Student: The target is the phage minor head protein from Elizabethkingia.

Its sequence is: MNSQRDIFLALHSNYEKKAFRMILKEFRKLLKGIPFDNITMENARHVILLNINEESLRNVMQKVYLTIGLQYGRIVEKAIRKEEKAFRPYGLFSRAFQFFVYNFFRNEGGFMIRSLTETMSTQVMNEMSKGIEQGETLKQMQERVRKTVNKPDFYRWQAMRIARTETTTAMNAAKEIAVDESGLVVEKVWVHGHPKQSRVDHLAMDGRAVAGNENFKLPSGVEMKYPGDKSGGASETINCTCTFSYKPKRDENGRLIFKD

The starting minibinder is: MKKKLTKKEKKKAEKIKENLKDFVDFMKKFGIKGITRKELKNLLSNLADALMDFYGIDEDSVDFDDLIEELVDEFFEDR

Tutor: Every structure and outcome we discuss is a computed prediction, and none is a measurement.

Student: The first trial changes binder Ile32 to Tyr and Asn46 to Tyr. What happens?

Tutor: The pair is predicted to weaken binding greatly, so the starting design remains our reference, the best so far. In helix 2, Asn46 hydrogen-bonds to target Asn59 and Gln62, and tyrosine loses the Gln62 bond. In the loop, Ile32 rests against target Tyr102, whereas its replacement only grazes target Phe97. The binder shifts, and its Lys38 loses a salt bridge to target Glu55. Either ring could be responsible.

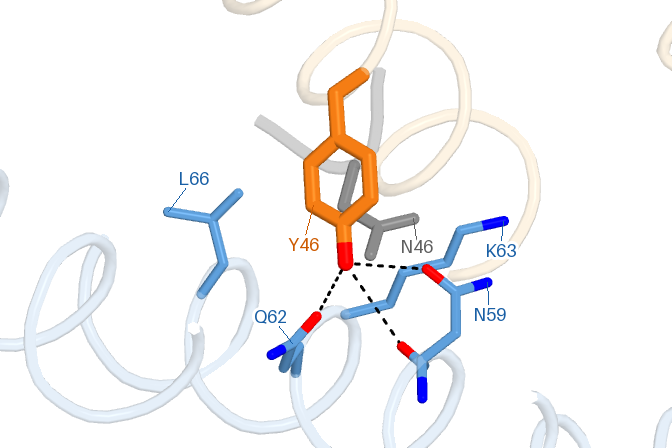
Binder Asn46 to Tyr, with the old side chain in gray, the new one in orange, and target Asn59, Gln62, Lys63 and Leu66 in blue. Dashes in these pictures mark polar contacts in a single prediction; the text goes by what most predictions agree on, which may be fewer bonds.

Student: What about binder Phe23 to Met with Asp53 to Lys?

Tutor: This design is predicted to bind far more weakly and is dropped. In the reference, Phe23 in helix 1 lies against target Gln98, while Asp53 in helix 2 forms a salt bridge with target Lys18 and a hydrogen bond with Gln71. The variant cannot be placed reliably, so its contacts are unknown. Repulsion between lysines is plausible, but the methionine may also matter.

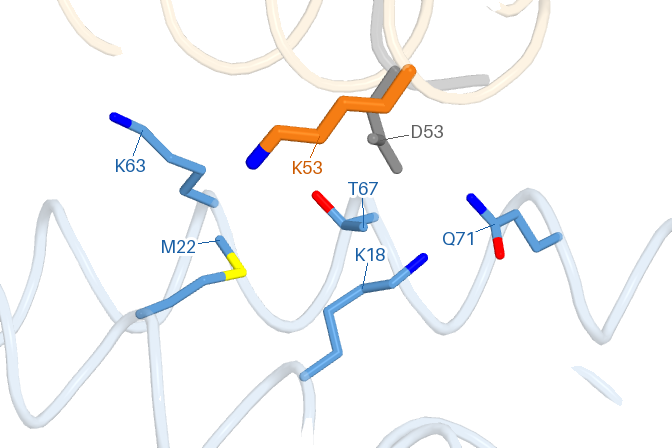
Binder Asp53 to Lys, near target Lys18, Lys63, Thr67 and Gln71.

Student: And binder Phe23 to Leu, alone?

Tutor: Predicted binding is about the same, so the reference keeps Phe23. Leucine meets target Val101 instead of Gln98, which suggests that a smaller hydrophobic side chain can find comparable contact here.

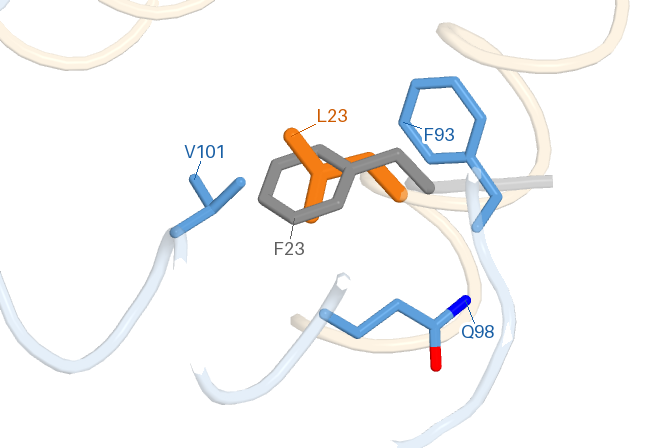
Binder Phe23 to Leu, with target Phe93, Gln98 and Val101.

Student: How does binder Phe30 to Lys with Phe54 to Leu fare?

Tutor: It is predicted to improve binding and becomes the reference. Phe30 in helix 1 has no steady target contact, and lysine just brushes target Phe99. In helix 2, Leu54 keeps the old ring's contacts with target Leu70, Gln71 and Arg74, exchanging Tyr90 for Phe93. Leucine may fit better, or lysine may suit a fringe position, but the trial cannot separate them.

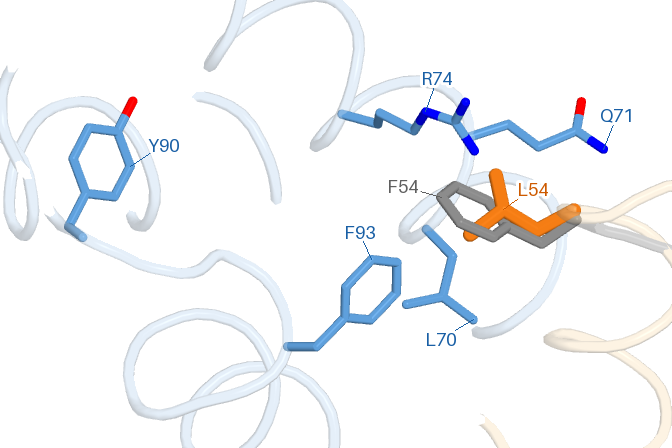
Binder Phe54 to Leu, among target Leu70, Gln71, Arg74, Tyr90 and Phe93.

Student: What follows from binder Asn19 to Ala and Asn46 to Phe?

Tutor: Together they are predicted to impair binding severely, and neither is kept. Binder position 19, in helix 1, touches target Phe93 either way. Phe46 still lies against target Asn59, Gln62 and Lys63, but its ring cannot make asparagine's hydrogen bonds. Both aromatic replacements at 46 lose the bond to Gln62, a plausible cost, although neither is tested alone.

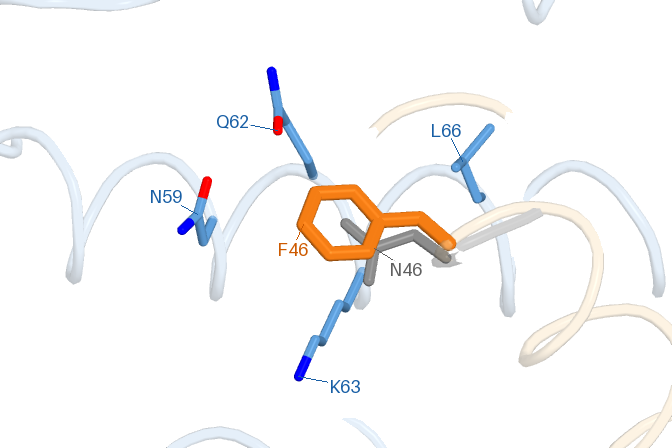
Binder Asn46 to Phe, beside target Asn59, Gln62, Lys63 and Leu66.

Student: What about binder Ile35 to Val and Ala50 to Val?

Tutor: These are predicted to strengthen binding, and both enter the reference. Ala50 in helix 2 touches target Leu66 and Thr67, and the larger valine also reaches Lys63. Binder loop residue 35 moves from target Phe105 to Tyr102. The binder settles differently, adding a hydrogen bond from its Asn19 to target Gln98 and a salt bridge from its Asp22 to target Arg95. The gain may come from this broader rearrangement.

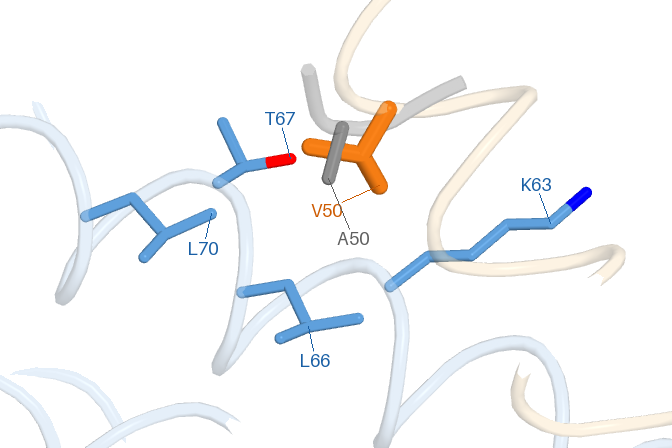
Binder Ala50 to Val, with target Lys63, Leu66, Thr67 and Leu70.

Student: What does binder Lys17 to Glu do?

Tutor: It is predicted to diminish binding, so Lys17 stays. The replacement reverses a charge in helix 1, but neither side chain touches the target steadily, and the contacts do not explain the loss.

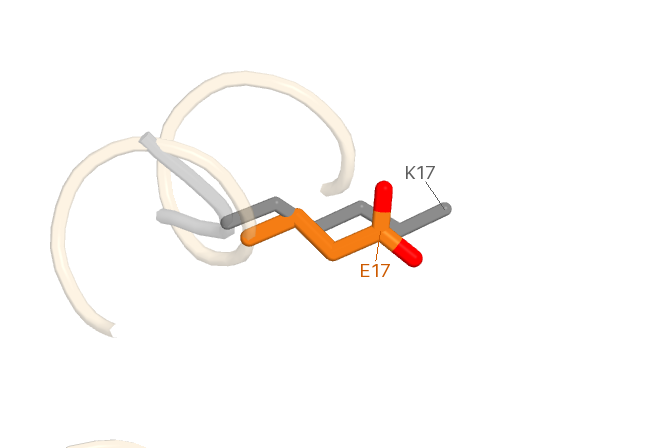
Binder Lys17 to Glu, with no target residue close enough to be drawn.

Student: And binder Asn19 to Glu with Asp65 to Ser?

Tutor: Predicted binding hardly changes, and the reference stands. Position 19 trades its hydrogen bond to target Gln98 for a salt bridge to Arg74, perhaps an even exchange. Binder position 65, in helix 3, has no lasting target contact in either form.

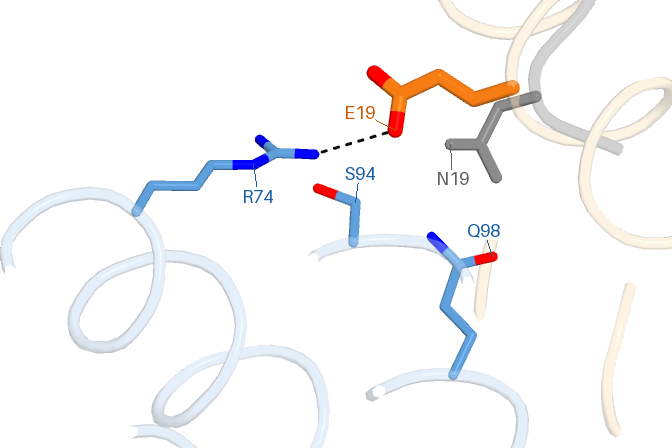
Binder Asn19 to Glu, near target Arg74, Ser94 and Gln98.

Student: How about binder Leu43 to Phe?

Tutor: This replacement is predicted to boost binding and is carried into the reference. From helix 2, leucine touches target Tyr102, while phenylalanine also reaches Gln62, Leu66, Gln98 and Val101. The broad ring probably fills space between the target's helices that leucine leaves open. Binder Phe23 also gains contact with target Tyr102, and the backbone of binder Lys33 hydrogen-bonds to target Arg106. Here the credit belongs to a single replacement.

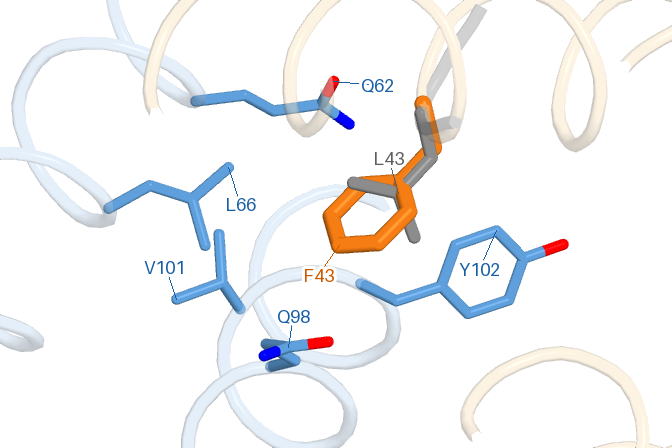
Binder Leu43 to Phe, among target Gln62, Leu66, Gln98, Val101 and Tyr102.

Student: What if binder Asn19 to Glu is now made alone?

Tutor: Binding is predicted to stay much the same, so Asn19 remains. Glutamate loses the hydrogen bond to target Gln98 and only skims that residue, suggesting that the bond contributes little.

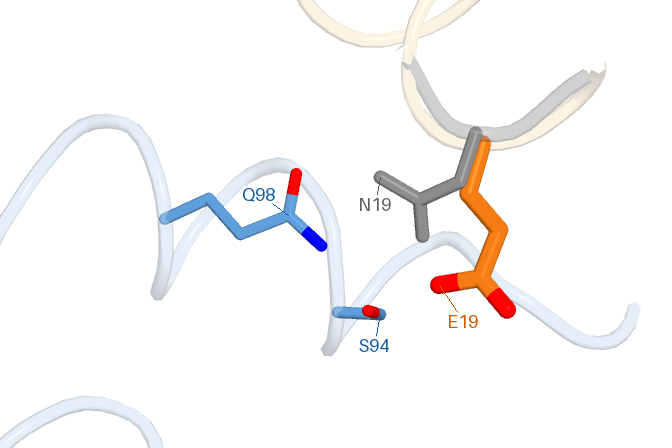
Binder Asn19 to Glu, beside target Ser94 and Gln98.

Student: What comes of binder Met27 to Tyr and Glu39 to Tyr?

Tutor: They are predicted to diminish binding sharply and are discarded. Met27 in helix 1 lies against target Phe99 and Tyr102; tyrosine loses Phe99, though it hydrogen-bonds to the backbone of Tyr102. In helix 2, replacing Glu39 gives up a salt bridge to target Arg106 for a hydrogen bond to Gln62 and contact with Phe105. Binder Phe23 also loses target Phe99 and Tyr102. The new bonds apparently cannot make up for the lost packing and charge pairing.

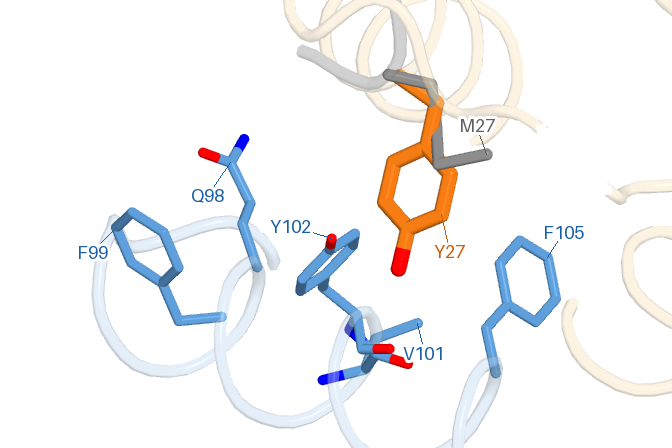
Binder Met27 to Tyr, with target Phe99, Tyr102 and Phe105.

Student: And binder Lys33 to Asp with Phe43 to Trp?

Tutor: The design is predicted to bind about equally well, leaving the reference unchanged. Loop residue 33 bonds to target Arg106 through its backbone, which may be why it tolerates a reversed charge. Tryptophan touches the same target residues as phenylalanine, so the larger ring seems to fit without adding anything evident.

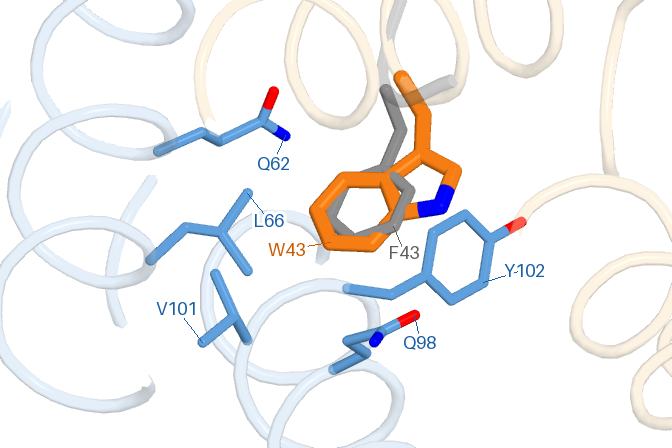
Binder Phe43 to Trp, among target Gln62, Leu66, Gln98, Val101 and Tyr102.

Student: What about binder Ile32 to Val and Val50 to Ala?

Tutor: Little change in binding is predicted, and neither is adopted. Val32 keeps target Phe99 but loses Tyr102, and Ala50 keeps target Leu66 and Thr67 but loses Lys63. New hydrogen bonds, from binder Asn46 to the backbone of target Asn59 and from binder Asp53 to target Gln71, may compensate. This cautions against crediting Val50 alone for the earlier gain.

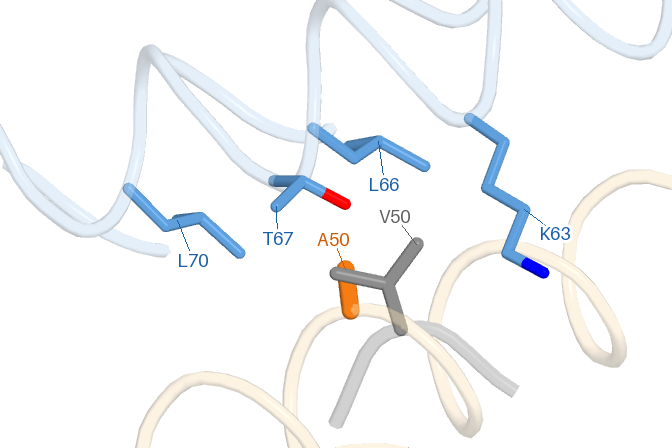
Binder Val50 to Ala, near target Lys63, Leu66, Thr67 and Leu70.

Student: How do binder Phe26 to Lys and Val50 to Ile fare?

Tutor: They are predicted to weaken binding, so the reference holds. Phe26 in helix 1 leans on target Arg95 and Phe99, while lysine retains only Phe99. Ile50, despite its size, loses target Lys63, and binder Met27 parts from target Phe99. Removing a ring or crowding position 50 could each loosen the fit.

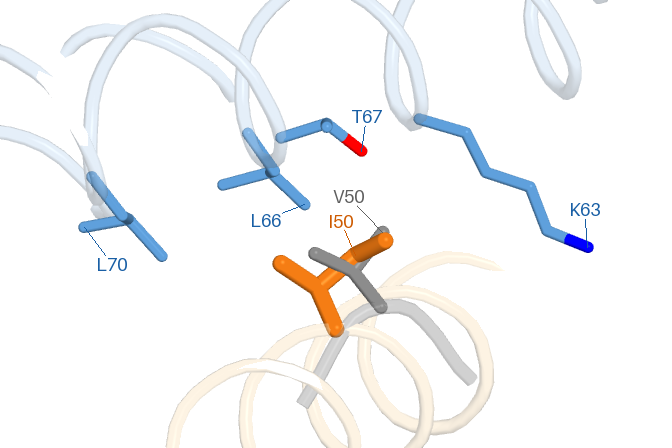
Binder Val50 to Ile, with target Lys63, Leu66, Thr67 and Leu70.

Student: What does binder Phe23 to Met do by itself?

Tutor: It is predicted to impair binding greatly, and Phe23 stays. The ring sits against target Gln98, Phe99 and Tyr102, whereas methionine meets Phe93, Phe97, Gln98 and Val101. The binder shifts, separating its Phe26 from target Arg95 and its Met27 from target Phe99. Since leucine is tolerated in the starting design, a ring may not be essential, but flexible, unbranched methionine seems unable to hold this arrangement.

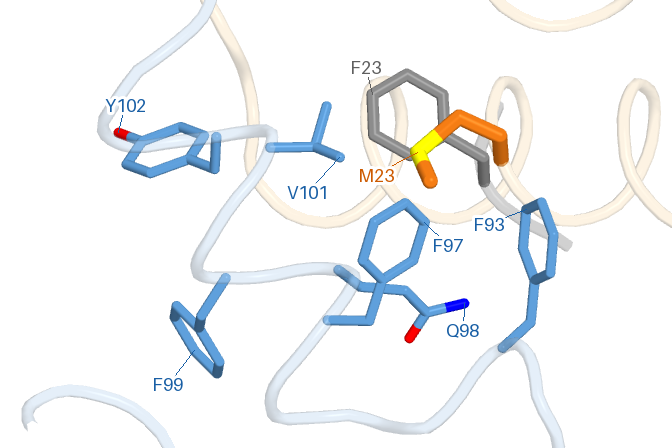
Binder Phe23 to Met, among target Phe93, Phe97, Gln98, Phe99, Val101 and Tyr102.

Student: And binder Asn19 to Ser?

Tutor: Predicted binding is essentially level, so the reference is retained. The shorter serine makes only glancing contact with target Gln98, again suggesting that asparagine's hydrogen bond there is dispensable.

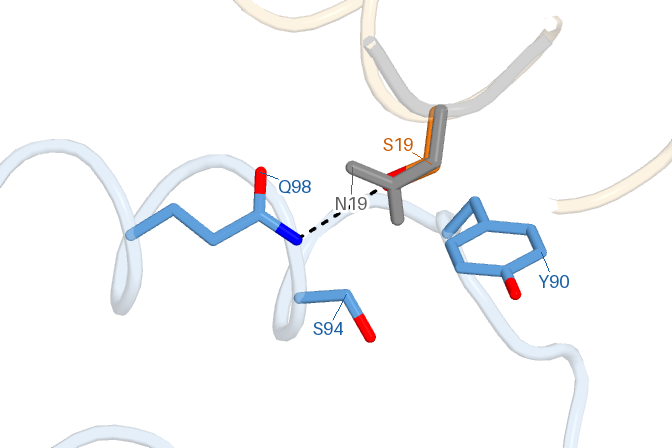
Binder Asn19 to Ser, near target Tyr90, Ser94 and Gln98.

Student: What happens with binder Lys30 to Phe and Phe43 to Leu?

Tutor: This variant is predicted to bind more weakly and is set aside. Position 30 moves from target Phe99 to Tyr102. Leu43 keeps target Leu66, but exchanges the ring's other partners for target Phe104 and Phe105 as the binder shifts. That agrees with the earlier benefit of Phe43, though position 30 may contribute.

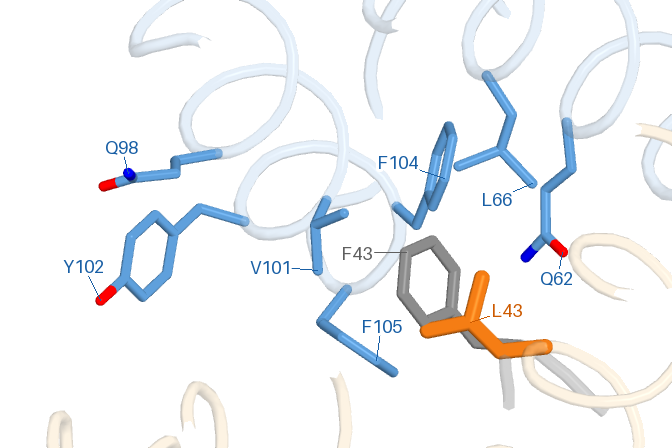
Binder Phe43 to Leu, with target Gln62, Leu66, Tyr102, Phe104 and Phe105.

Student: Which design is best overall?

Tutor: The reference carrying Phe30 to Lys, Ile35 to Val, Leu43 to Phe, Ala50 to Val and Phe54 to Leu. It is predicted to bind far more tightly than the start, and its interface is modelled with confidence.

Its sequence is: MKKKLTKKEKKKAEKIKENLKDFVDFMKKKGIKGVTRKELKNFLSNLADVLMDLYGIDEDSVDFDDLIEELVDEFFEDR

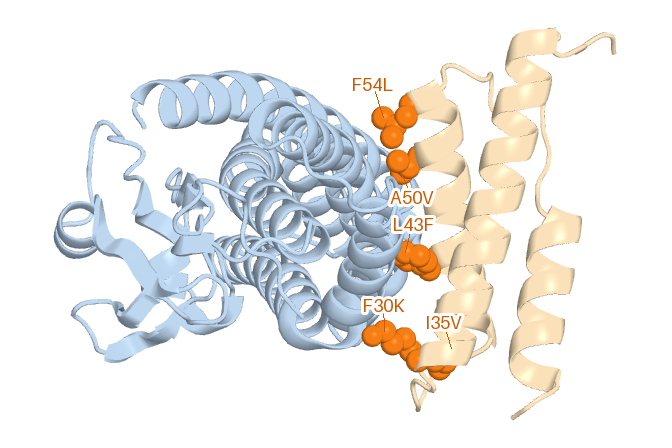
The whole final complex, with the target in pale blue, the binder in pale orange and the side chains that differ from the start as orange spheres.

Student: So what does this target want from a binder?

Tutor: The predictions favor a hydrophobic center with an aromatic ring at binder position 43, reaching from target Leu66 to Val101 and Tyr102. Phenylalanine has the clearest support, and tryptophan appears tolerated. Beside it, binder Phe23, Phe26 and Met27 cover the patch around target Phe99 and Tyr102. Modest aliphatic side chains appear to suit binder positions 32, 35, 50 and 54, although that evidence comes from paired replacements.

Around this center, the favored design has matched polar partners: binder Asn46 with target Asn59 and Gln62, binder Lys38 with target Glu55, and the binder's acidic Asp22, Glu39, Asp49 and Asp53 with target Arg95, Arg106, Lys63 and Lys18, respectively. Binder position 19 accepts several polar side chains.

Single replacements argue against methionine at binder position 23 and glutamate at 17. Less certainly, paired trials argue against aromatic rings at 46, tyrosine at 27, 32 or 39, lysine at 26 or 53, and isoleucine at 50. Added bulk seems favored where it fills open space while preserving the neighboring packing, hydrogen bonds and salt bridges.